Target, a ClbS/DfsB family four-helix bundle protein from Heimdallarchaeum: MTKEKIEPAEHINKFEKTTEIVLDLSEDFSLSNGWGKKELIAHLLVWDIEILRIVKDVFEGKEVVWSEEYSGSKLDEWNDKQLEQYKEKSLNEVVDMFKEKREELIKNYKLLIEKNLEGKAADLFGLWKHDLHHIKKVKGESFNI

Starting minibinder, 71 residues: MTIRERKRNALFRIHMYAYFLGHDNLGKLVDEILEEFDKLPDDELKSYVKSVGKYFYKKGYLDDEFDFSGL

This is the structural model for those sequences.
Amino acid sequence: MTKEKIEPAEHINKFEKTTEIVLDLSEDFSLSNGWGKKELIAHLLVWDIEILRIVKDVFEGKEVVWSEEYSGSKLDEWNDKQLEQYKEKSLNEVVDMFKEKREELIKNYKLLIEKNLEGKAADLFGLWKHDLHHIKKVKGESFNI
Amino acid sequence: MTIRERKRNALFRIHMYAYFLGHDNLGKLVDEILEEFDKLPDDELKSYVKSVGKYFYKKGYLDDEFDFSGL
Repeated sequence: MTKEKIEPAEHINKFEKTTEIVLDLSEDFSLSNGWGKKELIAHLLVWDIEILRIVKDVFEGKEVVWSEEYSGSKLDEWNDKQLEQYKEKSLNEVVDMFKEKREELIKNYKLLIEKNLEGKAADLFGLWKHDLHHIKKVKGESFNI
Repeated sequence: MTIRERKRNALFRIHMYAYFLGHDNLGKLVDEILEEFDKLPDDELKSYVKSVGKYFYKKGYLDDEFDFSGL
């Protein structure tokens, strides 16, 4: 069966939807890795910041290039180190930072489309599925949007 | 970037996409290719990039025209 193409604007709509779902998640859950809502949102914030750095490179005419800092076996360690930045922050502080950065990211995705650069960053547009992957750990693996 | 560097970068983008979607075993396979990258002949590398992208596309892990034919 041929997979249907999702247009870049529809990817943005998916991001808006997963953002709303993440923000509305119960504050009472604890995942098997010990994460509550703060850690889950901080993890998404970490990657929004990194994705935004790459998107800004694309505006400068550069390729999408992921950092060697988290290549291969370094990925889990890098994630843990990034989360330490938020250890002493409250849930509300992390939520506010996430809202601000996610809003910036979505604005920049829209700008990529306006500038006809979306093709250079096509894989980044699908990363609302990273939100969905983590949402499923809270809501159940059959959850979908 | 050189052509070889673009092929490595394509594999890294696939690896990261697999990671974000939670397809850890498939991501590890690509990661193993990346660890031996410098030792791979160009003809084998071209084959790997094409095969990995095609496999991920068939499995529905890639959403779009994640097209490696230009590498």

The site combined a hydrophobic patch (target W47, W66 and L127) with a loop running from E63 to S73 and a helix bearing D123, K129 and H130. The binder's first helix supplied most of the starting contacts. All structures and binding outcomes were computational predictions, untested by experiment.

## Design 1: N9K and K54E

Binder N9 had hydrogen-bonded to the backbone of target V64, while K54 had no steady contact. Predicted binding after N9K and K54E was weaker than for the starting design, which remained the current lead. K9 traded the hydrogen bond for a salt bridge to target E63, possibly a poor exchange on an exposed loop. E54 stayed off the interface.

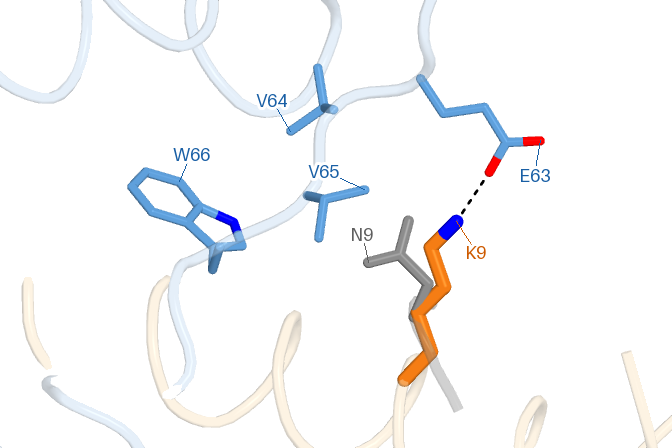
N9K beside target E63, V64, V65 and W66, with the old side chain gray, the new one orange and target residues blue. Each close-up shows one of several predicted models, with close polar atoms joined by dashes; the discussion ignores those that don't recur across predictions.

## Design 2: D64S and E65D

Binder D64 had grazed target K5 and A122, and E65 had formed a salt bridge with K5. With D64S and E65D swapped in, modelled binding was much like the current lead's, and neither was retained. S64 still brushed A122 and the shorter D65 kept the salt bridge, which probably explained the tolerance.

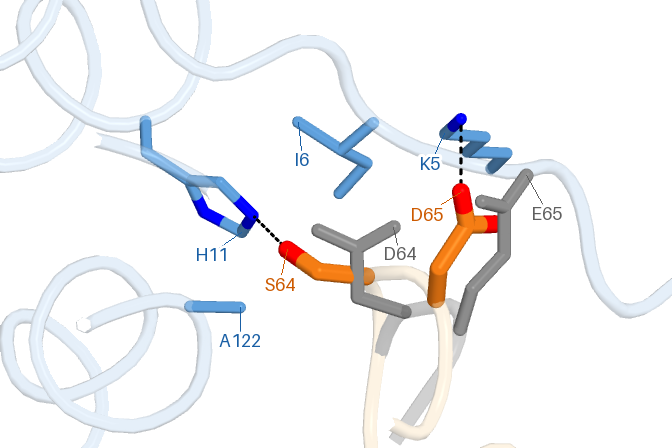
D64S and E65D with target K5, I6, H11 and A122.

## Design 3: F12Y and G22V

Binder F12 had rested against target W66, S67 and S71, and G22 had skimmed H133. Predicted binding improved, and this variant became the current lead. Y12 lay against target W66, E68 and S71, where a hydroxyl-bearing ring plausibly suited the mixed aromatic and polar surface. V22 still only skimmed H133, and neither mutation's contribution was isolated.

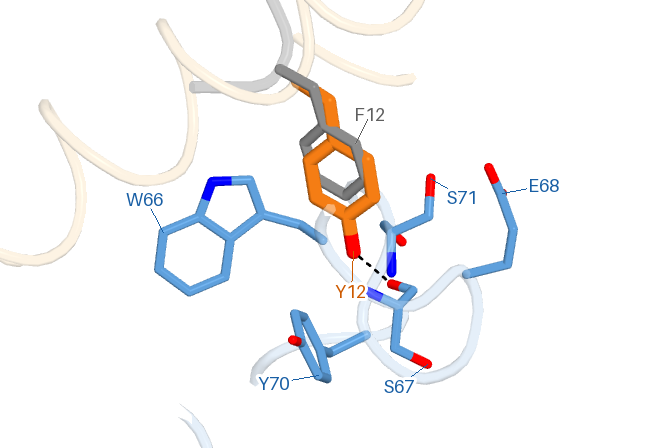
F12Y with target W66, S67, E68, Y70 and S71.

## Design 4: N25L and D64F

Binder N25 had made marginal contact with target D76, and D64 now leaned on K3. The mutations were predicted to reduce affinity relative to the current lead and were dropped. L25 found no steady partner, and F64 merely grazed target D123. Both probably left hydrophobic surface exposed with little return.

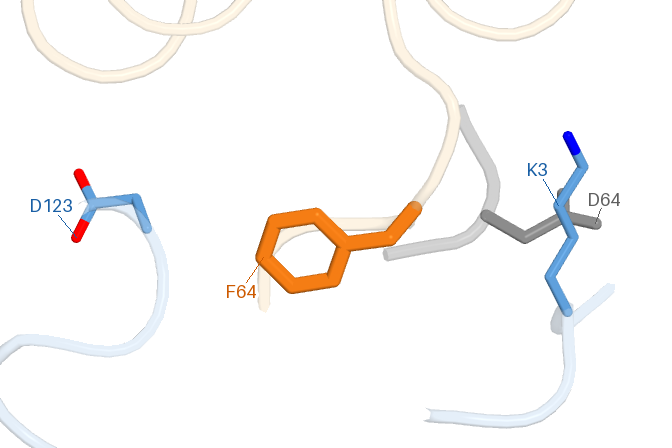
D64F with target K3 and D123.

## Design 5: R13L and D63E

Binder R13 and D63 had formed salt bridges with target D123 and K129, respectively. Together, R13L and D63E reduced computed binding and were discarded. E63 preserved its salt bridge, whereas L13 lay against target W66 and D123 without pairing the aspartate's charge. That made R13L the likelier cause.

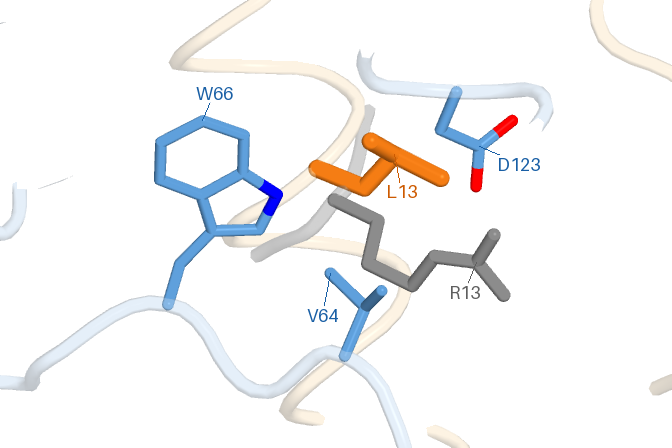
R13L with target V64, W66 and D123.

## Design 6: M1E and F20M

Binder M1 had touched target E63 and V65, and F20 had nestled among W47, I51, W66, L127 and H130. The mutant was expected to bind about as avidly as the current lead, which was kept. E1 disengaged, but M20 still reached target W47, L127 and H130, suggesting that a flexible hydrophobic chain could partly replace the ring.

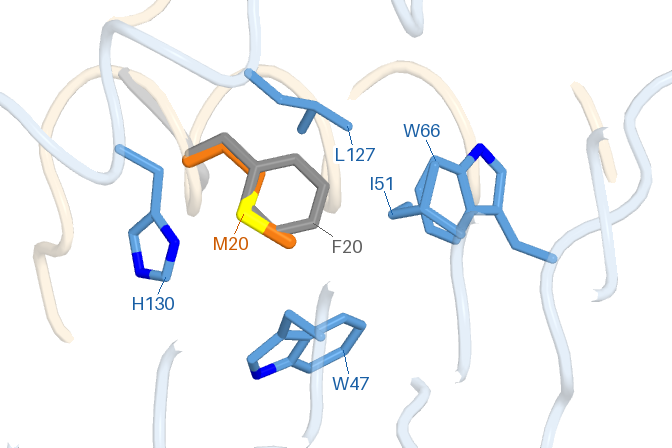
F20M with target W47, I51, W66, L127 and H130.

## Design 7: V22G and K58E

Binder V22 had lightly touched target H133, while K58 had no steady partner. Predicted binding after V22G and K58E was weaker, and both were set aside. Contacts at these positions were unchanged, although binder F20 lost target I51. Greater loop flexibility or the charge reversal could have been responsible.

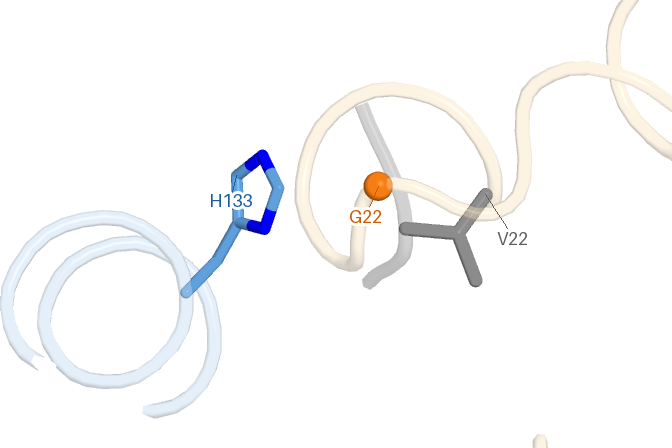
V22G with target H133.

## Design 8: M16Y and G27L

Binder M16 had sat against target W47, W66 and Y70, and G27 had shared a backbone hydrogen bond with S73. With both mutations in place, modelled binding was far weaker, so the current lead stood. The binder shifted, and L27 had no steady contact. Y16 hydrogen-bonded to the backbone of target Y70 but lost W47, perhaps because a rigid ring fitted less well than methionine.

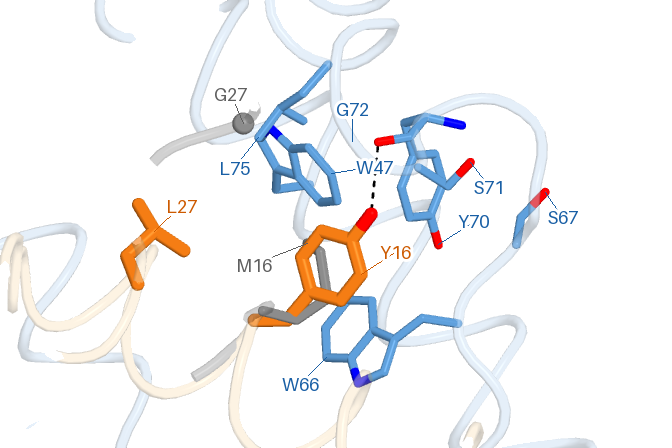
M16Y and G27L with target W47, W66, Y70, G72 and L75 among the residues drawn.

## Design 9: Y17W and V30I

Binder Y17 had hydrogen-bonded to target K129, and V30 had contacted G72. The variant was improved in predicted binding and became the current lead, carrying F12Y and G22V with it. W17 spread across target D123, G126 and K129, while I30 stayed on G72. The broad indole may have suited the flat surface at G126, although the mutations were not tested separately.

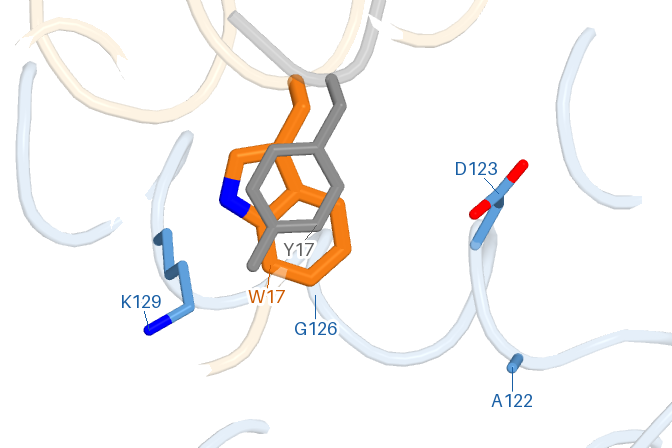
Y17W with target A122, D123, G126 and K129.

## Design 10: F20Y and G27T

Binder F20 had occupied the hydrophobic patch, and G27 had bonded to the backbone of target S73. The pair was predicted to roughly preserve affinity and was not adopted. Y20 hydrogen-bonded to the backbone of target D123 and touched G126 and L127, while T27 met G72, S73 and L75. These new interactions may have offset those lost.

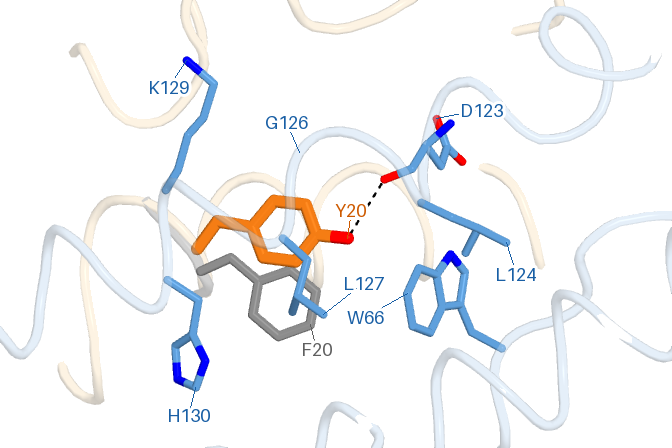
F20Y with target residues including W66, D123, G126, L127 and H130.

## Design 11: K28Q and L34Y

Binder K28 had brushed target S73, and L34 had lacked a steady contact. These mutations lowered computed binding and were not carried forward. Q28 still brushed S73 and Y34 reached target S71, while binder R13 lost W66. The contacts offered no clear explanation.

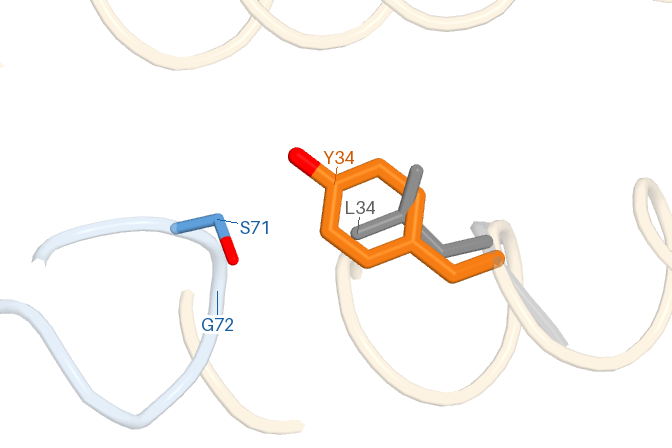
L34Y with target S71 and G72.

## Design 12: W17K and I30V

Binder W17 had covered target D123, G126 and K129, and I30 had touched G72. The mutant was expected to bind much as the current lead did and did not replace it. K17 hydrogen-bonded to the backbone of target D123, V30 kept G72, and binder E65 gained a salt bridge to K129. Polar interactions apparently could substitute for the indole's coverage.

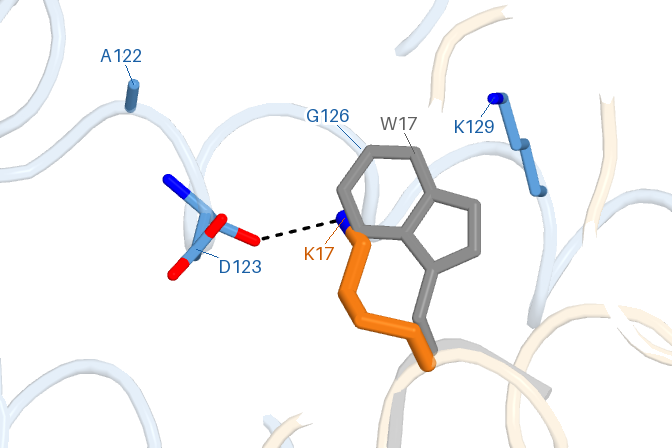
W17K with target A122, D123, G126 and K129.

## Design 13: F20M and L21Q

Binder F20 had filled the hydrophobic patch, with L21 alongside target K129. Predicted binding after F20M and L21Q was weaker, and the current lead was retained. Q21 still met K129, but M20 lost target W47, I51 and W66. Because F20M had been tolerated in design 6, the polar Q21 or the changed background may have tipped the balance.

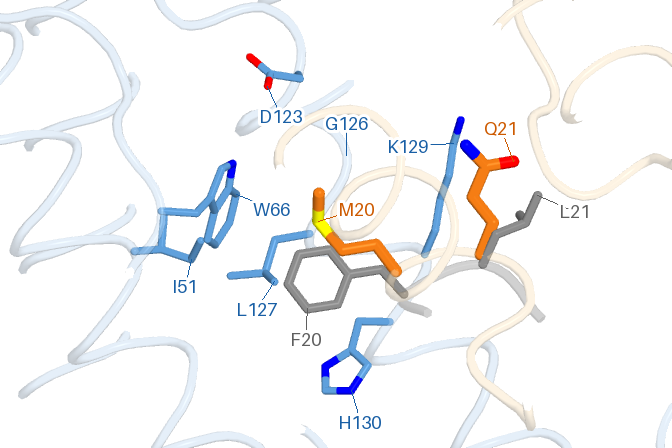
F20M and L21Q with target residues including I51, W66, L127, K129 and H130.

## Design 14: E65L and D67E

Binder E65 had contacted target K5, H11 and K129, hydrogen-bonding to H11 and the I6 backbone, while D67 had grazed K5. The swaps left a weaker binder in the model and were rejected. Neither new residue held a steady contact. Leucine probably could not replace the carboxylate at this polar, positively charged site, where aspartate had served in design 2.

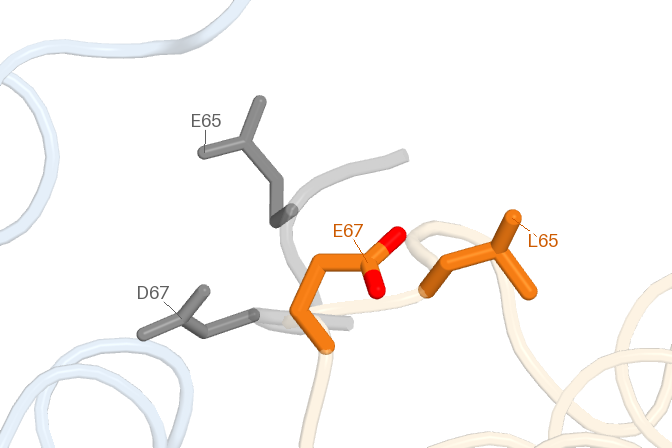
E65L and D67E, with the old binder laid onto the new pose and no target residue close enough to draw.

## Design 15: R8H and G27A

Binder R8 had by now only skimmed target E68, and G27 had bonded to the S73 backbone. Predicted binding was severely impaired, so neither mutation was kept. H8 still skimmed E68, but A27 disengaged and the binder moved. Losing the S73 bond without compensation may have mattered: T27 had made replacement contacts, whereas A27 and L27 had not.

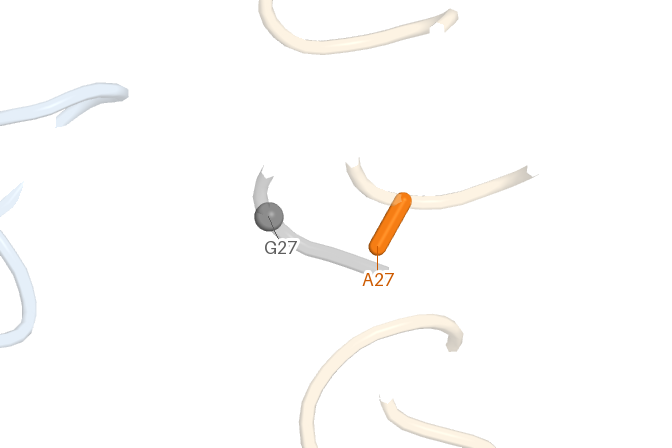
G27A, with the old binder laid onto the new pose and no target residue close enough to draw.

## Design 16: D31P and D67N

Binder D31 had touched target G72 and hydrogen-bonded to the backbone and side chain of S73, while D67 had grazed K5. The mutations were predicted to reduce affinity sharply and were discarded. The binder was displaced, with P31 touching only G72 and N67 holding no steady contact. Proline could not reproduce those hydrogen bonds and may also have distorted the binder's second helix.

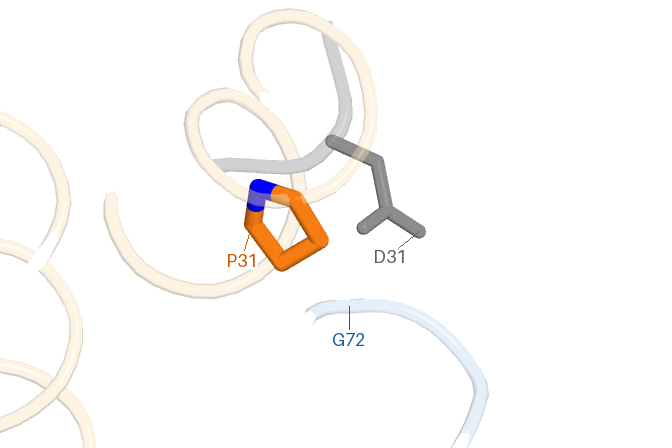
D31P with target G72, the old binder laid onto the new pose.

## Design 17: R13W and F20L

Binder R13 had lain against target W66 and formed a salt bridge with D123, while F20 had spanned the hydrophobic patch. This pair greatly reduced computed binding, leaving the current lead in place. W13 contacted target V64, W66, D123 and L124 but offered no charge, and L20 retained only L127. Losing the ion pair and underfilling the patch probably both contributed.

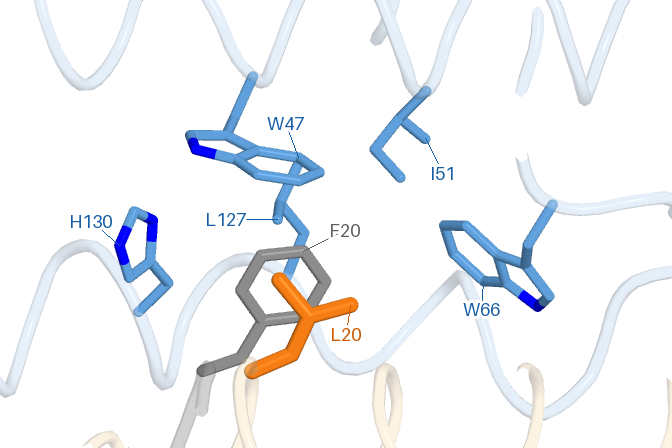
F20L with target W47, I51, W66, L127 and H130.

## Final design and target preferences

Design 9 was the best overall, combining F12Y, Y17W, G22V and V30I. Its interface was modelled with confidence, and its predicted binding was far better than that of the starting design.

Final sequence: MTIRERKRNALYRIHMWAYFLVHDNLGKLIDEILEEFDKLPDDELKSYVKSVGKYFYKKGYLDDEFDFSGL

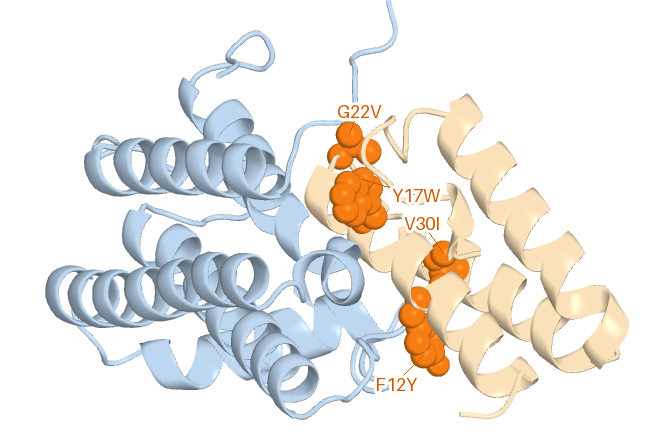
The final complex, with the target pale blue, the binder pale orange and side chains differing from the start shown as orange spheres.

Because mutations came in pairs, preferences at single positions remained inferences. The predictions favored a hydrophobic and aromatic center, with binder Y12, M16, Y19 and F20 covering the surface around target W47 and W66, and L21 beside K129. Position 20 accepted tyrosine and, in one setting, methionine. Position 17 accommodated either tryptophan or lysine near target D123.

Around this center, the predictions favored matched polar partners: binder N9 at the target V64 backbone, R13 at D123, and acidic residues at binder positions 63 and 65 facing target K129 and K5. Binder G27 and D31 held target S73, with threonine a tolerated alternative at 27. The changes to avoid, on this evidence, were hydrophobic replacements at binder positions 13 and 65, exposed hydrophobic groups at 25 and 64, and those accompanying the largest predicted losses: tyrosine at 16, leucine at 20, alanine or leucine at 27, and proline at 31.